Engineer: The target is the YdjC-like protein from Holdemania: MTRMKRCLVKADDYGFTEAISLGILKAYREGIVRSTGVMVNMPAAPAALGWLREAEGLCLGLHINIVVGKPAADPALIPNLIDEQGVFHSSKKYRAELAAGRDPIPDLDQAVAEVEAQIRRFIALTGRRPEYLEGHAVRSPHLLEAMALLAKRYDLPHLSYLENCDHRLTERPQRAASIYPFYDQGVEPAAYFTEDLGGIAELPLSLVTLHPGYLDREIYRMSSFTDVRIKDLEAATAPEVKAWFAKKDIALISFRDITQY

The starting binder is a nanobody, numbered sequentially along its chain: EVQLLESGGGEVQPGGSLRLSCAASGFFISRNDMHWYRQAPGKQREWVSTIKANGNTEYAESVKGRFTISRDNAKNTLYLQMSSLRAEDTAVYYCARSFPDQIEPDVWGQGTLVTVKP

Predicted complex (target, then binder):
Amino acid sequence: MTRMKRCLVKADDYGFTEAISLGILKAYREGIVRSTGVMVNMPAAPAALGWLREAEGLCLGLHINIVVGKPAADPALIPNLIDEQGVFHSSKKYRAELAAGRDPIPDLDQAVAEVEAQIRRFIALTGRRPEYLEGHAVRSPHLLEAMALLAKRYDLPHLSYLENCDHRLTERPQRAASIYPFYDQGVEPAAYFTEDLGGIAELPLSLVTLHPGYLDREIYRMSSFTDVRIKDLEAATAPEVKAWFAKKDIALISFRDITQY
Amino acid sequence: EVQLLESGGGEVQPGGSLRLSCAASGFFISRNDMHWYRQAPGKQREWVSTIKANGNTEYAESVKGRFTISRDNAKNTLYLQMSSLRAEDTAVYYCARSFPDQIEPDVWGQGTLVTVKP
Repeated sequence: MTRMKRCLVKADDYGFTEAISLGILKAYREGIVRSTGVMVNMPAAPAALGWLREAEGLCLGLHINIVVGKPAADPALIPNLIDEQGVFHSSKKYRAELAAGRDPIPDLDQAVAEVEAQIRRFIALTGRRPEYLEGHAVRSPHLLEAMALLAKRYDLPHLSYLENCDHRLTERPQRAASIYPFYDQGVEPAAYFTEDLGGIAELPLSLVTLHPGYLDREIYRMSSFTDVRIKDLEAATAPEVKAWFAKKDIALISFRDITQY
Repeated sequence: EVQLLESGGGEVQPGGSLRLSCAASGFFISRNDMHWYRQAPGKQREWVSTIKANGNTEYAESVKGRFTISRDNAKNTLYLQMSSLRAEDTAVYYCARSFPDQIEPDVWGQGTLVTVKP
């Protein structure tokens, strides 16, 4: 029997700000988003996670963040990850280290301590384990290794820069072509889907990553990813996009559907 | 088609100034993080400066106070104003793009040579 094609639409950055989180909720409730990665170290995360009590169908992963805000681990355990003010090093330090050919996270044990602390904070804030692990923004061998070790220890799916680290997934989704270059070409947000610019209909199991959100002043201070989030929100909630998935007989699923428990 | 083309390199005396330009096509620089990198002969590539899509700027410590990154969104052109140049600034300078909040660039220019005479 031929399986129906399936698409995983995930929204990154839940909990980054309250406005971002409200936009992701809209994209779930009214749109095509079925999974979201949570940034548990951000000040908005406790309130934003409280709003998810009535969104039990939304698959919640842990979006490991070591580039903005305060660490979850005891600072004494992670001196290499934080500056003199006790917050994570700025992106310029990571950029400088990567350019020089060095791992921007020099100590595996400190990476493990911080990743585990973020897992524990997720559990403390939600009362449940994250449904998957993923990294944010930084390509680091030590961070990847820490996530792989802890995914095994906590028996969780791991979404990785490297293909062989996803031990609890029953299938590996294939990434659709990114929406963002099409925005640079002037493509309307909904047209990315309705014209299948991502190649979604050609994939048995596709992955689309979006960053939908409403905007507040805080996101302009903390991220260069701003107005594009409104375009992602428009694309994720457009009625013609939902109609396109139905017309193409493509099921919208979450990582729950491809995880072995 | 996404392309980056640097210009403005050349020879300069110590203490001199140069302005590098990077013309972008196939995308809007205002919607991306734009960077300057450099590579001196026999050395690894070094990050120099970034202007983020939101307009915030960052500089490597070795160039802070001497170099200024800027852009002209209407001309889709990135600039690096270099002042108080030193022999150690001799390098091929590369323009680069990354998507917002991504650390590593995905598009690179061909480079322009800056030589500071001894």

Analyst: All structures and outcomes here are computed predictions, untested by experiment.

Engineer: What does Arg31Glu + Lys52His do to the binder?

Analyst: The pair is predicted to be harmful. In the starting design, Arg31 in CDR1 hydrogen-bonds to the backbone of target Tyr183 and lies near the like-charged target Lys231, while Lys52 in CDR2 grazes target Ser91 and Ser224. The variant cannot be placed reliably, so its contacts are unknown and neither substitution can be singled out.

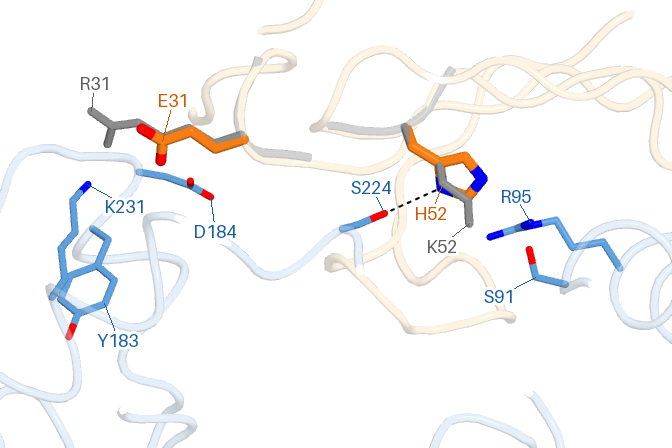
Arg31Glu + Lys52His near target Ser91, Tyr183, Ser224 and Lys231, with old side chains gray, new ones orange and target residues blue. The close-ups each come from a single predicted structure, whose polar contacts are dashed; the discussion ignores those that don't recur across predictions.

Engineer: And Asp101His, in CDR3?

Analyst: Computed binding goes down sharply. Asp101 nestles against target Ser223 and Ser224 and hydrogen-bonds to both, whereas the histidine variant has no dependable pose. A compact carboxylate accepts hydrogen bonds well from hydroxyls and backbone amides, and a larger, mostly neutral ring probably cannot reproduce that fit.

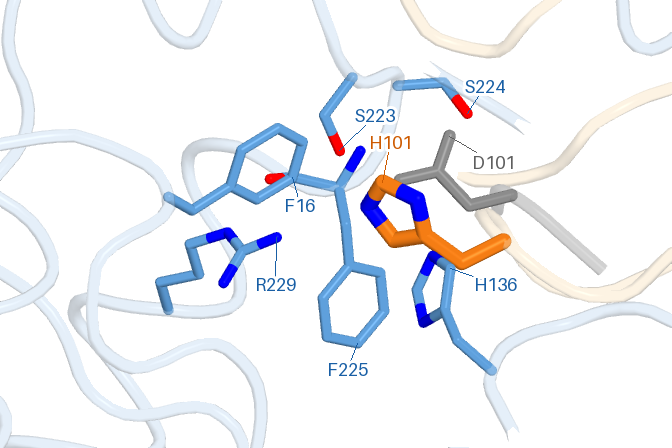
Asp101His, overlaid on the earlier pose, with target Ser223, Ser224, Phe225 and Arg229.

Engineer: How does His35Glu + Phe99Leu fare?

Analyst: It is predicted to diminish binding greatly. His35 in CDR1 rests against target Arg95, and Phe99 in CDR3 against target Tyr180. Glutamate might seem a natural partner for arginine, but no trustworthy complex emerges to show such a pairing. Losing either ring could be responsible.

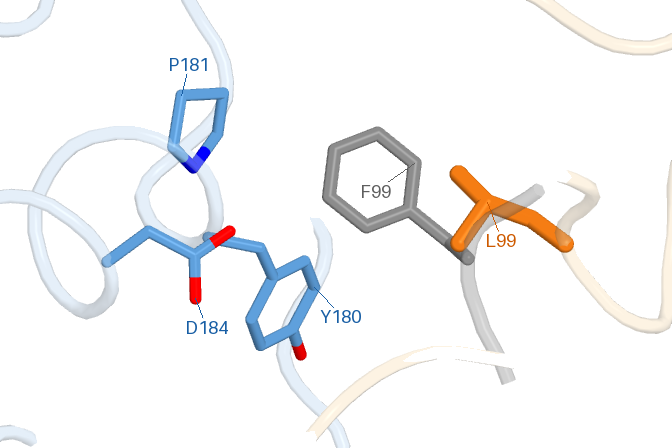
Phe99Leu, overlaid on the earlier pose, with target Tyr180, Pro181 and Asp184.

Engineer: What about Ala53Ser + Arg97Asn?

Analyst: Computed binding goes down. Ala53 in CDR2 only brushes target Ser224, as Arg97 in CDR3 does target Asp184. The variant's placement is uncertain, and such faint contacts do not explain the loss.

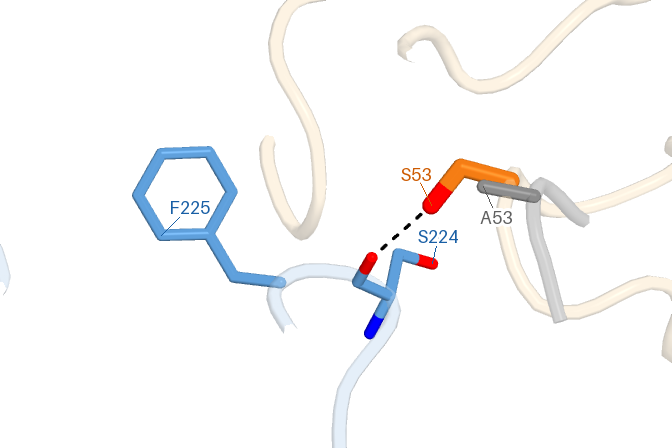
Ala53Ser beside target Ser224 and Phe225.

Engineer: Suppose the only substitution is Ala53His.

Analyst: That is predicted to be very harmful. An imidazole replaces the methyl group next to target Ser224, and the binder no longer settles into a clear pose. There may be little room beside this target loop.

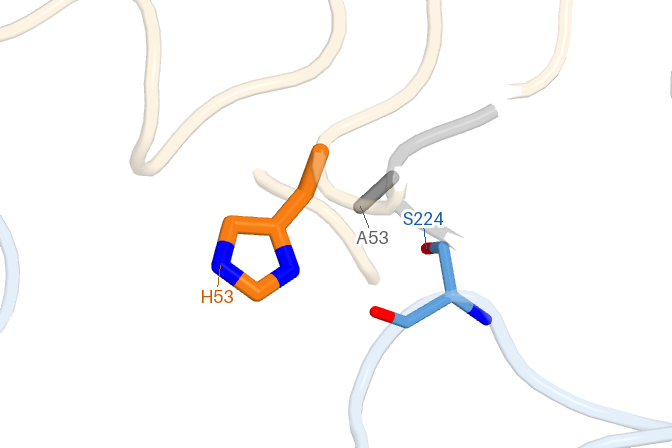
Ala53His beside target Ser224.

Engineer: And Arg97His alone?

Analyst: Predicted binding falls steeply, and no reliable pose remains. Arginine's marginal contact with target Asp184 does not account for that. Sitting at the base of CDR3, it may help shape the binder's loop, though that is an inference.

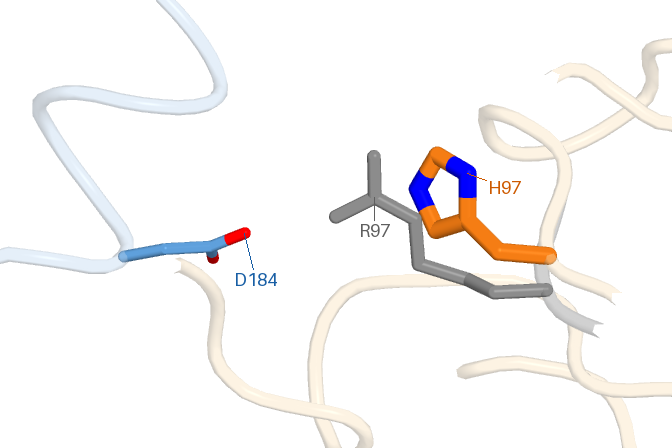
Arg97His with target Asp184.

Engineer: What comes of Tyr59Phe + Asp101Gln?

Analyst: This step is predicted to be strongly harmful. Tyr59 in CDR2 hardly reaches target Lys92, while Asp101 carries the hydrogen bonds to target Ser223 and Ser224. Glutamine is longer and uncharged, making it the likelier cause, but with paired substitutions and no credible new pose, that stays unproven.

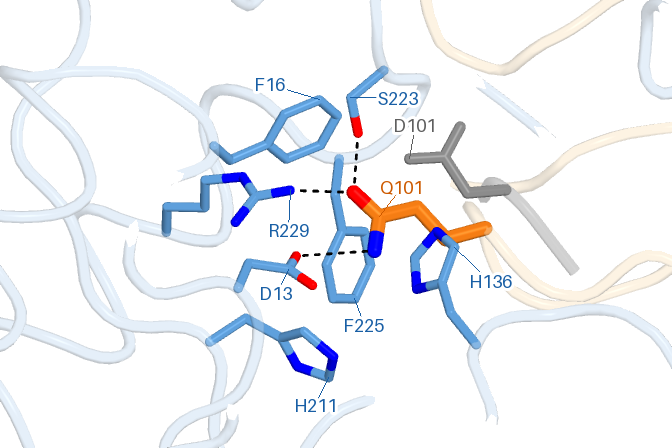
Asp101Gln among target His211, Ser223, Phe225 and Arg229.

Engineer: How about Gly26Ile, in CDR1?

Analyst: It is predicted to diminish binding, so the starting design is still the incumbent. Gly26 has only a glancing contact with target Asp184, and the variant's position is unresolved. A branched side chain may restrict a backbone shape that glycine allows.

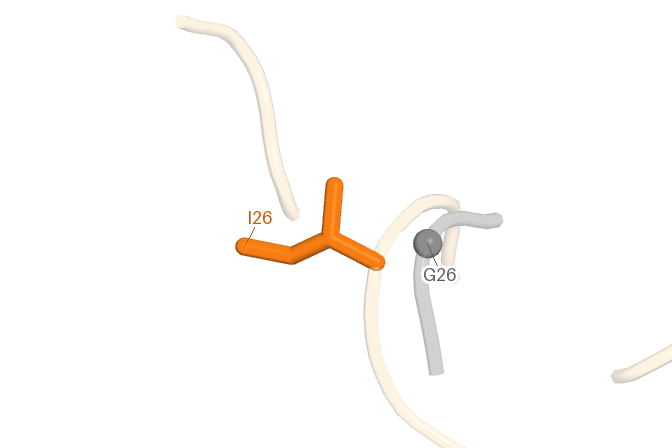
Gly26Ile, with no target residue near enough to draw.

Engineer: What does Phe28Arg do in the same loop?

Analyst: Computed binding goes up, and this becomes the incumbent. Phe28 simply leans on target Asp184. Arg28 keeps that packing and adds a hydrogen bond from its own backbone. A positive side chain plausibly suits an acidic neighbour better than a phenyl ring does, although Arg28 shows no salt bridge.

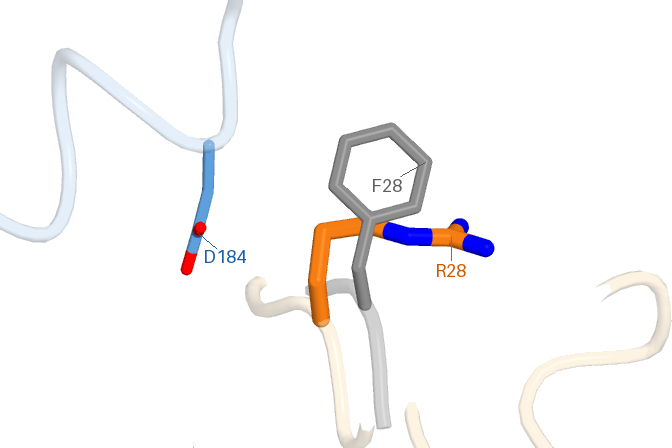
Phe28Arg beside target Asp184.

Engineer: With Arg28 carried forward, what about Ala53Asp + Glu104Asp?

Analyst: The prediction is a large drop in binding. In the incumbent, Ala53 sits against target Ser224, and Glu104 in CDR3 against target Leu98. The variant has no well-defined pose. Added bulk and charge at binder position 53 could hurt, as could a shorter reach at 104.

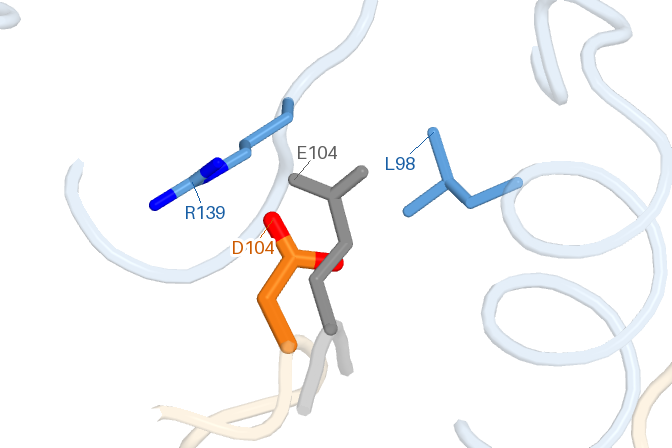
Glu104Asp with target Leu98 and Arg139.

Engineer: And Tyr59Phe + Ile103Arg?

Analyst: Together they are predicted to be very harmful. Tyr59 again just skims target Lys92, but Ile103 in CDR3 is tucked among target Ser91, Tyr94, Arg95, Leu98 and Val138, its backbone hydrogen-bonding to target Arg95 and Ala137. A long cation probably suits this partly hydrophobic, arginine-lined pocket poorly. However, the new contacts are unknown, and Tyr59Phe is not tested alone.

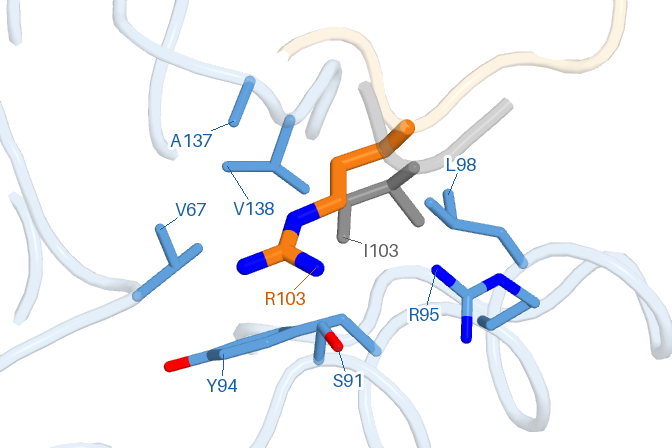
Ile103Arg, overlaid on the earlier pose, with target Tyr94, Arg95, Leu98 and Val138.

Engineer: What happens with Arg31Asn + Lys52Leu?

Analyst: The pair is predicted to boost binding, and both join Arg28 in the incumbent. Arg31 by now forms a salt bridge with target Asp184 besides its bond to the target Tyr183 backbone, yet it remains close to target Lys231. Asn31 hydrogen-bonds to Asp184 without that like-charge encounter. Leu52 packs against target Ser224, which lysine only grazes.

Elsewhere, binder Gln44 gains a hydrogen bond to the backbone of target Ala100. Binder Asp101 gains a salt bridge to target Arg229 and trades packing on Ser224 for a backbone hydrogen bond, while binder Ile103 loses its backbone bond to target Arg95. Shedding positive charge may help, but neither substitution can take sole credit.

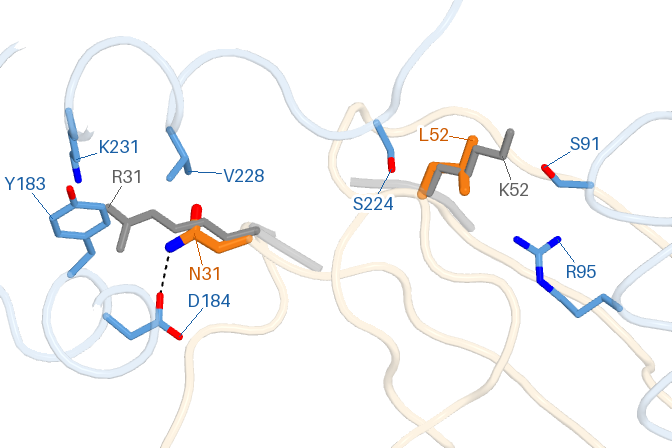
Arg31Asn + Lys52Leu with target Ser91, Asp184, Ser224 and Lys231.

Engineer: From there, what does Asn31Lys do?

Analyst: Computed binding goes far down. The hydrogen bond to target Asp184 dwindles to a slight touch, and binder Phe99 loses the packing it has in the incumbent against target His211 and Phe225. A short neutral amide seems to fit better than a long cation, perhaps because target Lys231 is nearby.

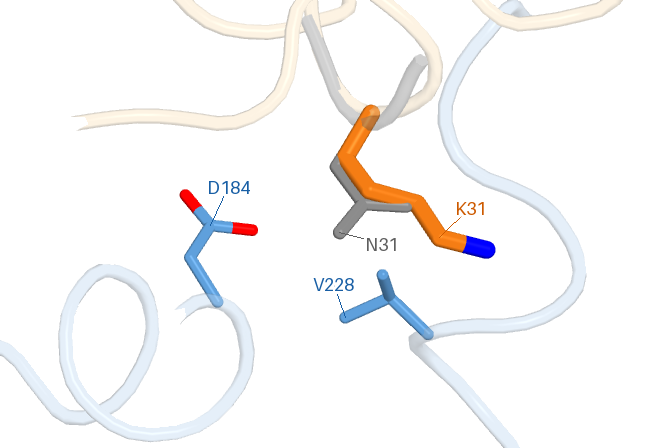
Asn31Lys with target Asp184 and Val228.

Engineer: How does Leu52Tyr + Asp101His turn out?

Analyst: It is predicted to diminish binding severely. Tyr52 keeps the packing on target Ser224 and adds a hydrogen bond to target Arg95. That arginine gains contact with binder Tyr37, but loses binder Thr50 and its salt bridge to binder Glu58. His101 lies against target His211 and Phe225, giving up aspartate's bonds to target Ser223, Ser224 and Arg229. Since Asp101His is very harmful alone in the earlier prediction, it probably explains much of this loss.

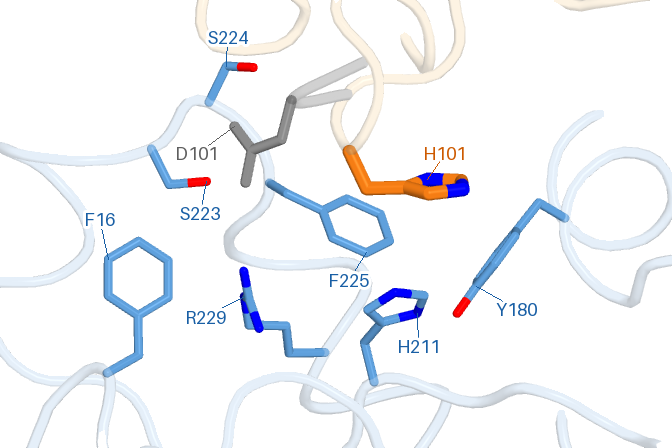
Asp101His among target His211, Ser223, Ser224, Phe225 and Arg229.

Engineer: What about Phe27Leu, in CDR1?

Analyst: It is predicted to be harmless, with no clear gain, so the incumbent stays. Either side chain merely brushes target Asp184, to which binder Asn32 gains a hydrogen bond. Binder Phe99 again loses target His211 and Phe225, which suggests that this loss alone does not explain the Asn31Lys result.

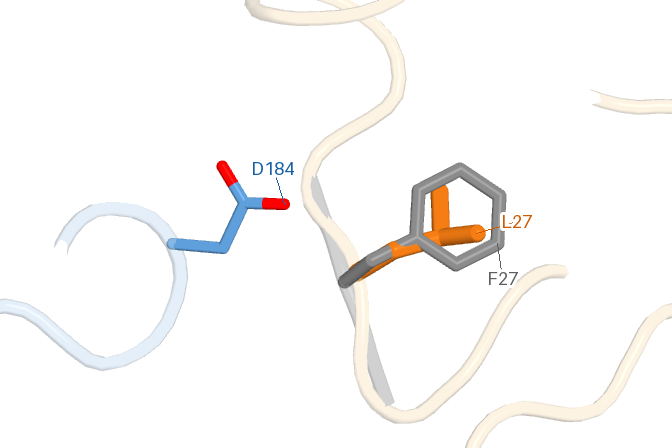
Phe27Leu near target Asp184.

Engineer: And Leu52Lys + Glu104Ile?

Analyst: Modelled binding drops heavily. Lys52 hydrogen-bonds to target Ser91 instead of packing on Ser224. Glu104 in the incumbent touches target Leu98 and forms a salt bridge with target Arg139, whereas Ile104 only rests against that arginine. Binder Arg28 also loses its hold on target Asp184, and binder Gln44 its bond to target Ala100. New contacts, including a salt bridge from binder Glu61 to target Lys92, do not compensate. Both substitutions make the binder more positive near target arginines, a plausible cost, but their shares cannot be separated.

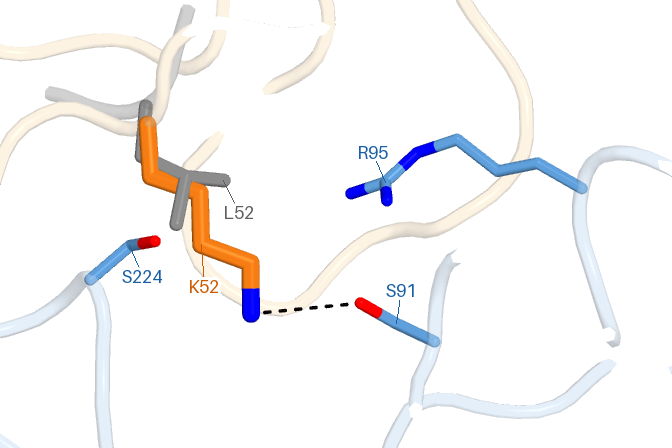
Leu52Lys with target Ser91, Arg95 and Ser224.

Engineer: What does Phe99Gln do?

Analyst: Computed binding is essentially unchanged, and the incumbent is kept. Phe99 lies against target Tyr180, His211 and Phe225, while glutamine finds no lasting partner. That aromatic packing appears dispensable. This casts suspicion on His35Glu in its earlier pairing with Phe99Leu, though leucine need not behave like glutamine.

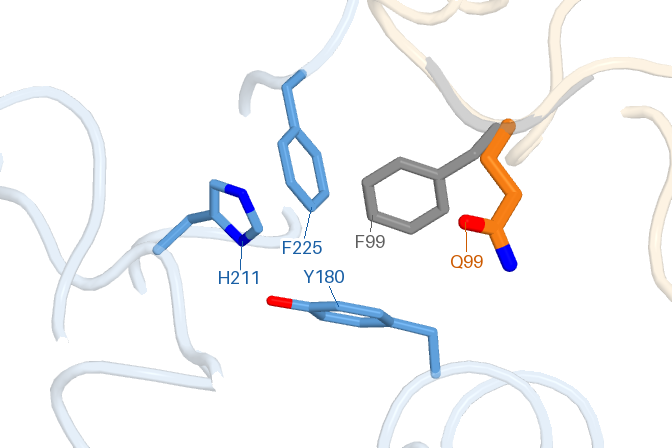
Phe99Gln with target Tyr180, His211 and Phe225.

Engineer: Which design is best overall?

Analyst: The one carrying Phe28Arg + Arg31Asn + Lys52Leu. It is predicted to bind far better than the start, with moderate confidence in the modelled interface.

Its sequence is: EVQLLESGGGEVQPGGSLRLSCAASGFRISNNDMHWYRQAPGKQREWVSTILANGNTEYAESVKGRFTISRDNAKNTLYLQMSSLRAEDTAVYYCARSFPDQIEPDVWGQGTLVTVKP

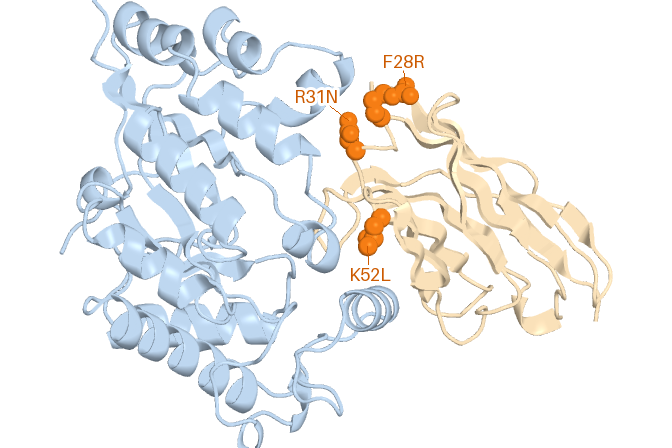
The final complex, with the target pale blue, the binder pale orange and the side chains of Phe28Arg + Arg31Asn + Lys52Leu as orange spheres.

Engineer: So what does this target want from a binder?

Analyst: The predictions favor aspartate at binder position 101, bonding to target Ser223, Ser224 and Arg229. Facing target Asp184, they favor arginine at 28 and a short neutral amide at 31. Beside target Ser224, they prefer a small alanine at 53.

On the weaker evidence of paired substitutions, they favor leucine at binder position 52, a hydrophobic isoleucine at 103 against the target helix, and glutamate at 104 reaching target Arg139. Binder His35, Trp47, Thr50 and Glu58 surround target Arg95, though their individual worth is untested.

Binder positions 27 and 99 tolerate leucine and glutamine respectively. The predictions argue against replacing Asp101, enlarging Ala53 or putting lysine at 31, and against assuming that Gly26 and Arg97 are free to change because they scarcely meet the target.